Designing an antibody against a DUF4265 domain-containing protein

A glutamate on a helix marks this site on a DUF4265 domain-containing protein from Neisseriaceae, and both chains of the starting antibody Fv reach toward it. Nothing here is measured in a laboratory: structures and binding effects alike are computational predictions.

Target: MKKIFFKLTIKDGYPPVSEESIWGDKVEDNIFKIKNIPFYTKDVSFDDTVSVIEKNENLYYKKTVKSSGNSTIRVIFFSEEEIDECISHFEEMGCDYEKFSSNFISINIPITLNIEIVLNYLEYLSSKEIADYEYGKISQ

Starting antibody: VH: EVKLLESGGGLVKPGGSLKLSCTASGIILSDSIVSWVRQIPEKRLEWVASIMLVGYTYYPDSVAGRFTISRDNVRNILYLQMSSLRSEDTALYYCARGRLLSYWGQGTLVTVSS VL: DIVMTQAAFSNPVTLGTSASISCRSTKSVLDPYGLLNLYWYLQKPGQSPQLLIYQVSNRASGVPNRFSSSGSGTDFTLRISRVEAEDVGVYYCAQRDGESITFGGGTKLEIK

Structure prediction before any mutation:
Amino acid sequence: MKKIFFKLTIKDGYPPVSEESIWGDKVEDNIFKIKNIPFYTKDVSFDDTVSVIEKNENLYYKKTVKSSGNSTIRVIFFSEEEIDECISHFEEMGCDYEKFSSNFISINIPITLNIEIVLNYLEYLSSKEIADYEYGKISQ
Amino acid sequence: EVKLLESGGGLVKPGGSLKLSCTASGIILSDSIVSWVRQIPEKRLEWVASIMLVGYTYYPDSVAGRFTISRDNVRNILYLQMSSLRSEDTALYYCARGRLLSYWGQGTLVTVSS
Amino acid sequence: DIVMTQAAFSNPVTLGTSASISCRSTKSVLDPYGLLNLYWYLQKPGQSPQLLIYQVSNRASGVPNRFSSSGSGTDFTLRISRVEAEDVGVYYCAQRDGESITFGGGTKLEIK
Repeated sequence: MKKIFFKLTIKDGYPPVSEESIWGDKVEDNIFKIKNIPFYTKDVSFDDTVSVIEKNENLYYKKTVKSSGNSTIRVIFFSEEEIDECISHFEEMGCDYEKFSSNFISINIPITLNIEIVLNYLEYLSSKEIADYEYGKISQ
Repeated sequence: EVKLLESGGGLVKPGGSLKLSCTASGIILSDSIVSWVRQIPEKRLEWVASIMLVGYTYYPDSVAGRFTISRDNVRNILYLQMSSLRSEDTALYYCARGRLLSYWGQGTLVTVSS
Repeated sequence: DIVMTQAAFSNPVTLGTSASISCRSTKSVLDPYGLLNLYWYLQKPGQSPQLLIYQVSNRASGVPNRFSSSGSGTDFTLRISRVEAEDVGVYYCAQRDGESITFGGGTKLEIK
């Protein structure tokens, strides 16, 4: 696996970084498959196939050449008491997740899972003041 | 207990600038989607800015290019920088927390008049 | 542009009777993902708005079951059974379209 760098636009000091690195597996020359769940970028989701440009031994995202159909959503929890139960529920639905911090995660929604089910659960969590959420790349 | 308090409203001439603040207790603002919504008396509410969890910002066309939402994560303060103010920007300005706008402050009055 | 239309006043109601408040939108609230992004808020006199209903028909936390809402596409109704004095205020519908939010003009509920 190699790191692929995604440029981020900083506006008013946010996001706190100018780039996000995401793991990719080489498919062919300058073509990689994304192998972790993005946190900041809206350009890609897990298993998307991308083209890259090499600069100074670093690989930079150029464009998505094949979409996996997977979607990415960022979820933040207001209370740590409910995080483990909610993550278990996402996993039971068929989502994968990666933690950015103790209370902030990104979830991958595979193409085989109806996104409406996940979004209705997120709306419920928001209505209960348990969590807030934000769209990453949405493919359905 | 979540509490949001707006400040920085007042009288300003057309073409002027004003910076509103929203202080929060009981929550960390960087852990929430936060928005500004304004209300003209006897008129509907109007959404004017949101800042998302990872920092993307959104505005309606009526204020795009004139208003900037930002937050200071160290001080736990949400801001609305308003410039090129017009008489139609006169309103009570609320900050609100969450994607569903579940918690609202008390509002701060902005008056744009000659 | 989305326009959300509400009558400015409901008919005055007697305490303990039912009230209905209508909302119409120029754009369907059904988004590409199957969500129904219509919301109701209540602003009581001298207070900030509070969330009542999300996703057309779901009550927010702490909202009594005498509040209900239904509708589809572009036409929606909030119903209050057994109106109480504390229900006085202005009721706003709202539609989320992507990251944008549009509010209706509000309907004032009055007690006889």

That glutamate is E123. Antibody residues are marked heavy or light, and unmarked residues belong to the target. Numbering runs sequentially along each chain, without an antibody scheme. Each trial makes a swap in the parent, the best design so far.

Q: Heavy R97, in CDR-H3, rests against F78 and forms a salt bridge with E129. How does heavy R97Y change predicted affinity?

A: Predicted affinity falls sharply, and the variant cannot be placed reliably on the target. Tyrosine might suit the aromatic F78, but probably cannot replace the charge pairing with E129.

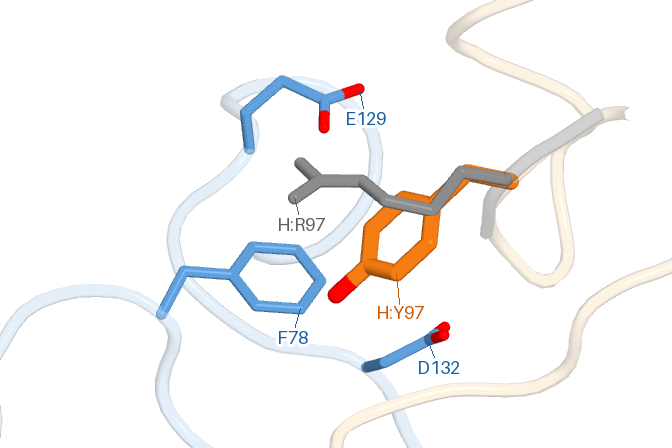
Heavy R97Y is overlaid on the parent's pose, with the old side chain gray, the new one orange, and target residues F78, E129 and D132 blue. Only one of the repeated predictions is pictured each time, with dashes for its possible hydrogen bonds; only those that persist from model to model count as bonds in the text.

Q: Heavy R99, in CDR-H3, forms a salt bridge with E123, hydrogen-bonds to D132 through backbone, and both touches and hydrogen-bonds to Y133. Compared with the parent, does heavy R99G improve binding?

A: No, predicted binding declines steeply. No dependable bound structure emerges, likely because glycine removes the side chain linking E123 and Y133 and loosens the loop.

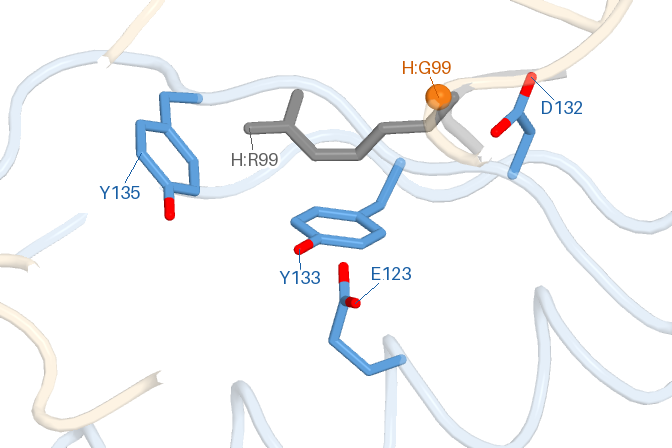
Heavy R99G is overlaid on the parent's pose beside E123, D132, Y133 and Y135.

Q: Heavy S102, in CDR-H3, touches E129 and hydrogen-bonds to it. How does heavy S102A compare with the parent?

A: It is predicted to roughly match the parent, which stays. Alanine keeps the contact without the hydrogen bond, suggesting that this bond adds little.

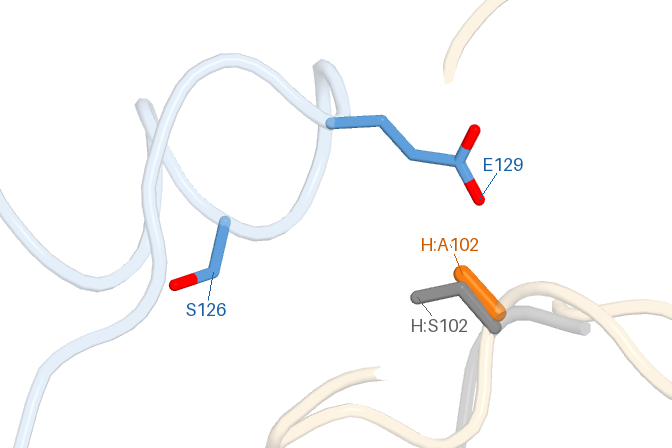
Heavy S102A is shown with S126 and E129.

Q: Heavy R99F puts an aromatic ring where arginine engages E123, D132 and Y133. Assuming it were built, would it beat the parent?

A: Probably not; it is predicted to fall far short, and its placement is uncertain. With both glycine and phenylalanine faring badly, the position seems to need arginine's charge and hydrogen bonding, beyond mere bulk.

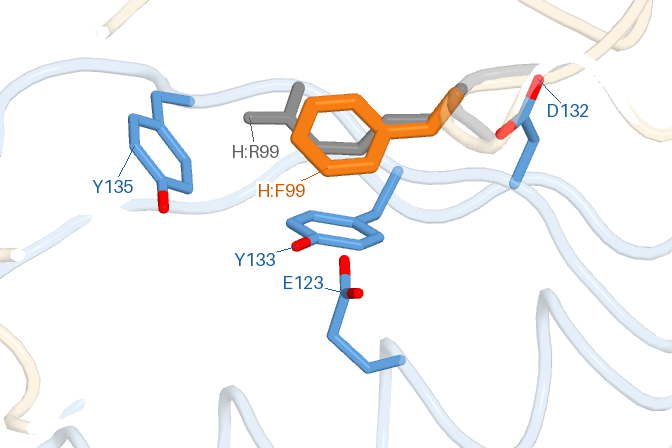
Heavy R99F is overlaid on the parent's pose near E123, D132, Y133 and Y135.

Q: Light Q55, in CDR-L2, lies against E123 and hydrogen-bonds to it. Would light Q55H be preferred over the parent?

A: No, the parent is predicted to bind better. Histidine keeps these interactions, while neighboring light Y54 loses touch with Y124. The stiffer ring may disturb local packing, though the contacts give no firm explanation.

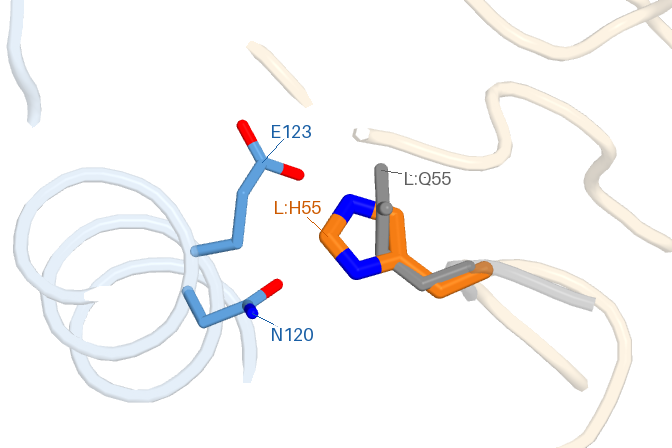
Light Q55H is shown with N120 and E123.

Q: Light L35, in CDR-L1, nestles against L119 and N120. What change in predicted affinity results from light L35E?

A: Predicted affinity drops greatly, leaving no trustworthy bound arrangement. Glutamate probably pays to shed water beside the nonpolar L119, and nearby E116 and E123 may repel it.

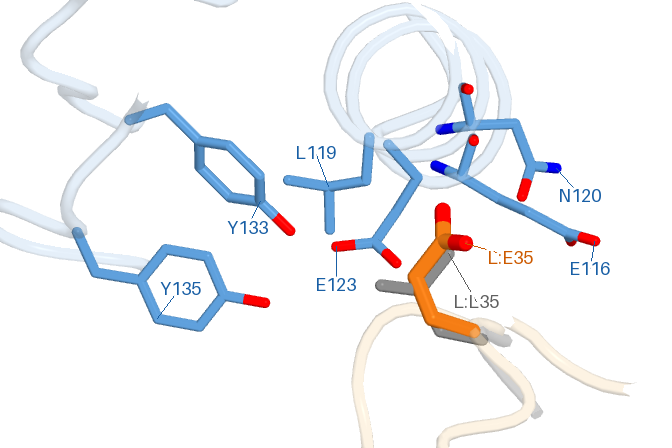
Light L35E is overlaid on the parent's pose among E116, L119, N120, E123, Y133 and Y135.

Q: Heavy Y58, in CDR-H2, hydrogen-bonds to K42. Does heavy Y58W improve on the parent's binding?

A: No, predicted binding is on a par, so the parent stays. Tryptophan only grazes K42, which suggests that the original hydrogen bond is dispensable.

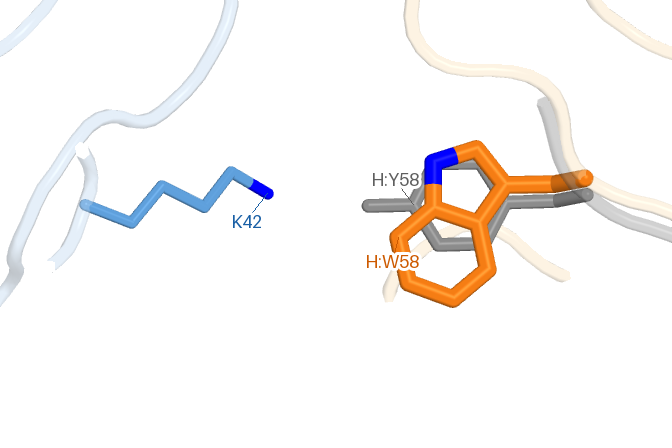
Heavy Y58W is shown beside K42.

Q: Heavy S102E replaces the serine that hydrogen-bonds to E129. How does it fare against the parent?

A: It is expected to underperform. Glutamate still touches E129 but makes no hydrogen bond. Since alanine loses that bond without penalty, the likelier problem is repulsion between negative charges, or the added size.

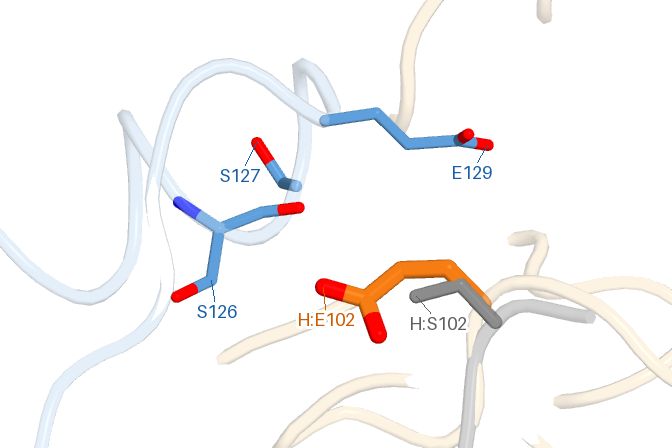
Heavy S102E is shown with S126, S127 and E129.

Q: Heavy L100, in CDR-H3, leans on S126 and S127. If heavy L100Q were built, would it beat the parent?

A: Most likely, yes: predicted binding improves, and this variant becomes the parent. Glutamine keeps the serine contacts and adds hydrogen bonds to the E123 side chain and the backbone of E123 and S127. An amide probably suits this polar helix surface better than leucine does. Elsewhere, heavy R71 and heavy N73 reach Y14, while heavy I33 and heavy L53 lose contact with D132.

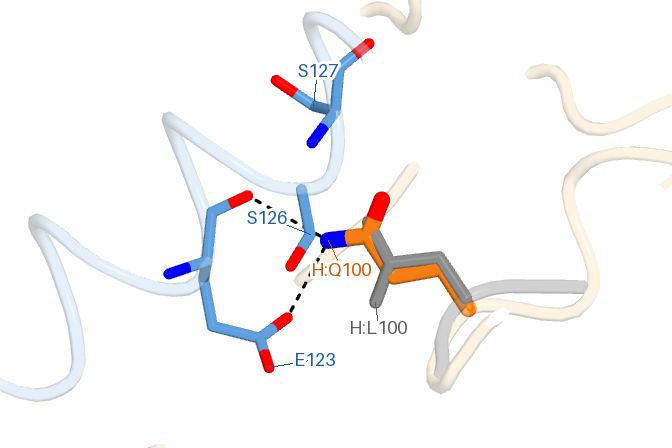
Heavy L100Q is shown with E123, S126 and S127.

Q: Heavy Y56, in CDR-H2, hydrogen-bonds to the Y40 backbone and lies against K42. Would heavy Y56F be preferred for engaging the target?

A: No, the parent's modelled binding is better. Phenylalanine still meets K42 but lacks the hydroxyl that bonds to Y40. That loss is the likely cause, although contacts also shift around D132 and Y14.

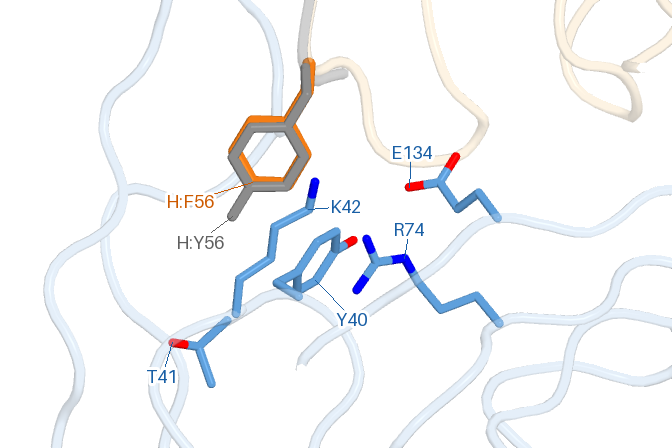
Heavy Y56F is shown with Y40, T41, K42, R74 and E134.

Q: Heavy S30, in CDR-H1, only brushes Y14. What does heavy S30W do to predicted affinity?

A: Predicted affinity falls. Tryptophan makes just a glancing contact with I76, and heavy I33 returns to D132. The large ring seems to find no pocket, but the contacts do not explain the decline.

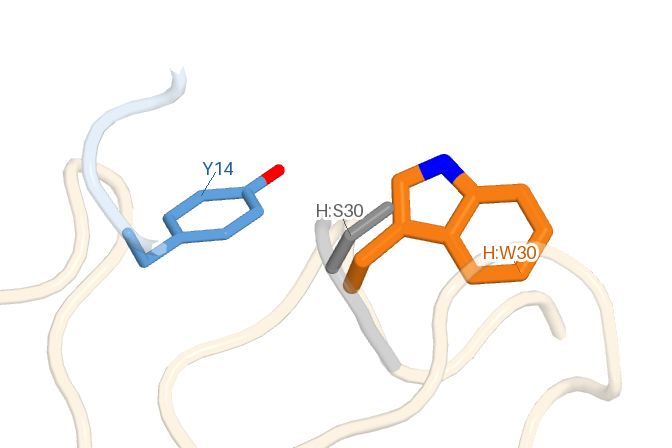
Heavy S30W is shown near Y14.

Q: Heavy Y56I puts a branched side chain where tyrosine meets Y40 and K42. Is binding improved over the parent?

A: No, computed binding declines. Isoleucine loses the Y40 bond and scarcely reaches K42. Heavy Y58 also loses its bond to K42 and heavy Y103 leaves E129, though heavy I33 regains D132. As with phenylalanine, the missing hydroxyl probably matters.

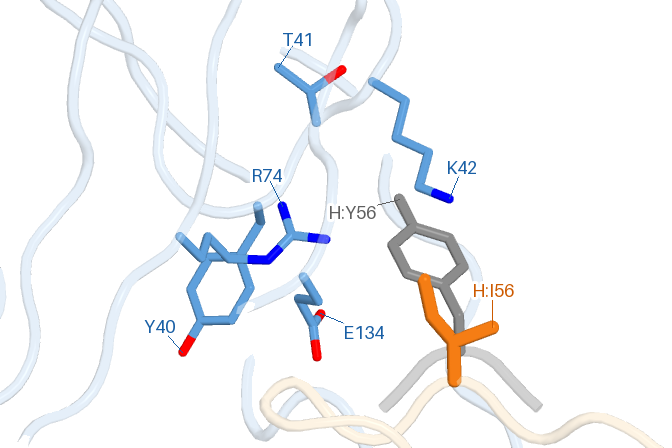
Heavy Y56I is shown among Y40, T41, K42, R74 and E134.

Q: Heavy D31, in CDR-H1, touches I76 and hydrogen-bonds to the target's N103. How does heavy D31N compare with the parent?

A: It is predicted to outperform the parent and takes its place. Asparagine trades those contacts for F104, and heavy L53 gains R74 and V75, while heavy N73 no longer rests on Y14. A neutral amide probably sits more comfortably than a charge beside the nonpolar I76 and F104.

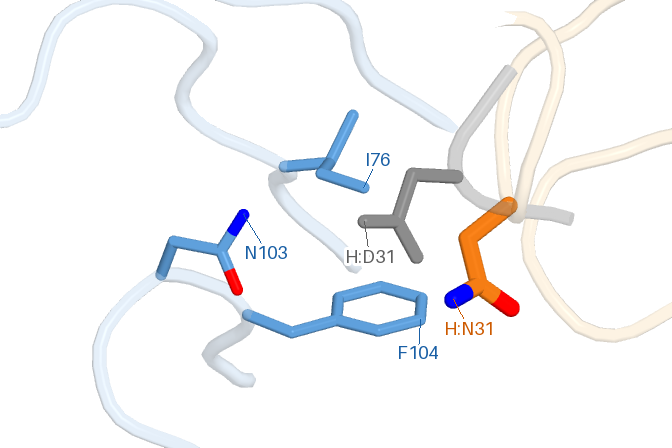
Heavy D31N is shown with I76, N103 and F104.

Q: Heavy I51, in CDR-H2, makes no lasting contact with the target. Assuming heavy I51P were built, would it beat the parent?

A: Probably not; its predicted binding is far weaker. Proline makes no lasting contact either, but its neighbors shift: heavy N31 moves from F104 to N103, and heavy L53 loses R74 and V75, while heavy V54 gains R74 and heavy I33 gains D132. Proline restricts the backbone and lacks an amide hydrogen, so it may distort the base of the loop.

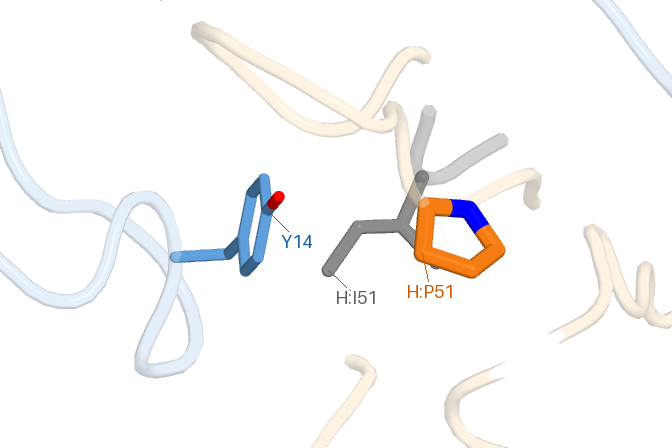
Heavy I51P is shown with Y14.

The best design carries heavy D31N/L100Q. It is predicted to bind far better than the starting antibody, with a confidently modelled interface.

Final antibody: VH: EVKLLESGGGLVKPGGSLKLSCTASGIILSNSIVSWVRQIPEKRLEWVASIMLVGYTYYPDSVAGRFTISRDNVRNILYLQMSSLRSEDTALYYCARGRQLSYWGQGTLVTVSS VL: DIVMTQAAFSNPVTLGTSASISCRSTKSVLDPYGLLNLYWYLQKPGQSPQLLIYQVSNRASGVPNRFSSSGSGTDFTLRISRVEAEDVGVYYCAQRDGESITFGGGTKLEIK

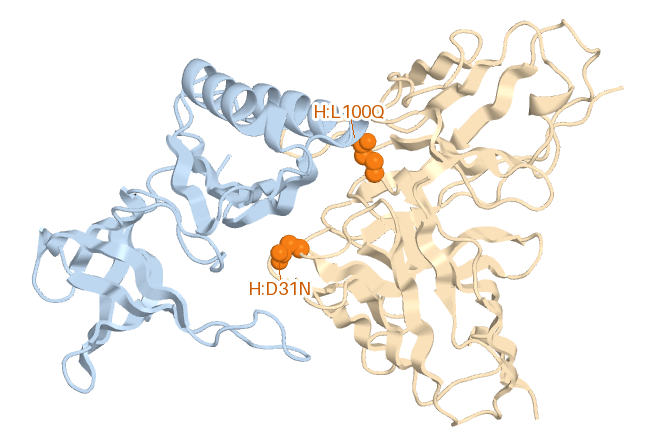
The whole final complex shows the target in pale blue, the antibody in pale orange, and the heavy D31N/L100Q side chains as orange spheres.

The predictions favor a binder that meets the target's acidic E129 and E123 with arginines at heavy 97 and heavy 99. They favor neutral amides at heavy 100, which hydrogen-bonds to the helix, and at heavy 31, beside F104, and they prefer glutamine to histidine at light 55. Heavy 56 does best with tyrosine, whose hydroxyl reaches the Y40 backbone, and light 35 with nonpolar leucine against L119. Heavy L53, heavy V54 and light Y33 supply further modelled packing, though no swap tests them. Heavy 58 tolerates tryptophan, and heavy 102 tolerates alanine. The predictions argue against removing either arginine, against acidic side chains at light 35, heavy 31 or heavy 102, and against tryptophan at heavy 30 or proline at heavy 51.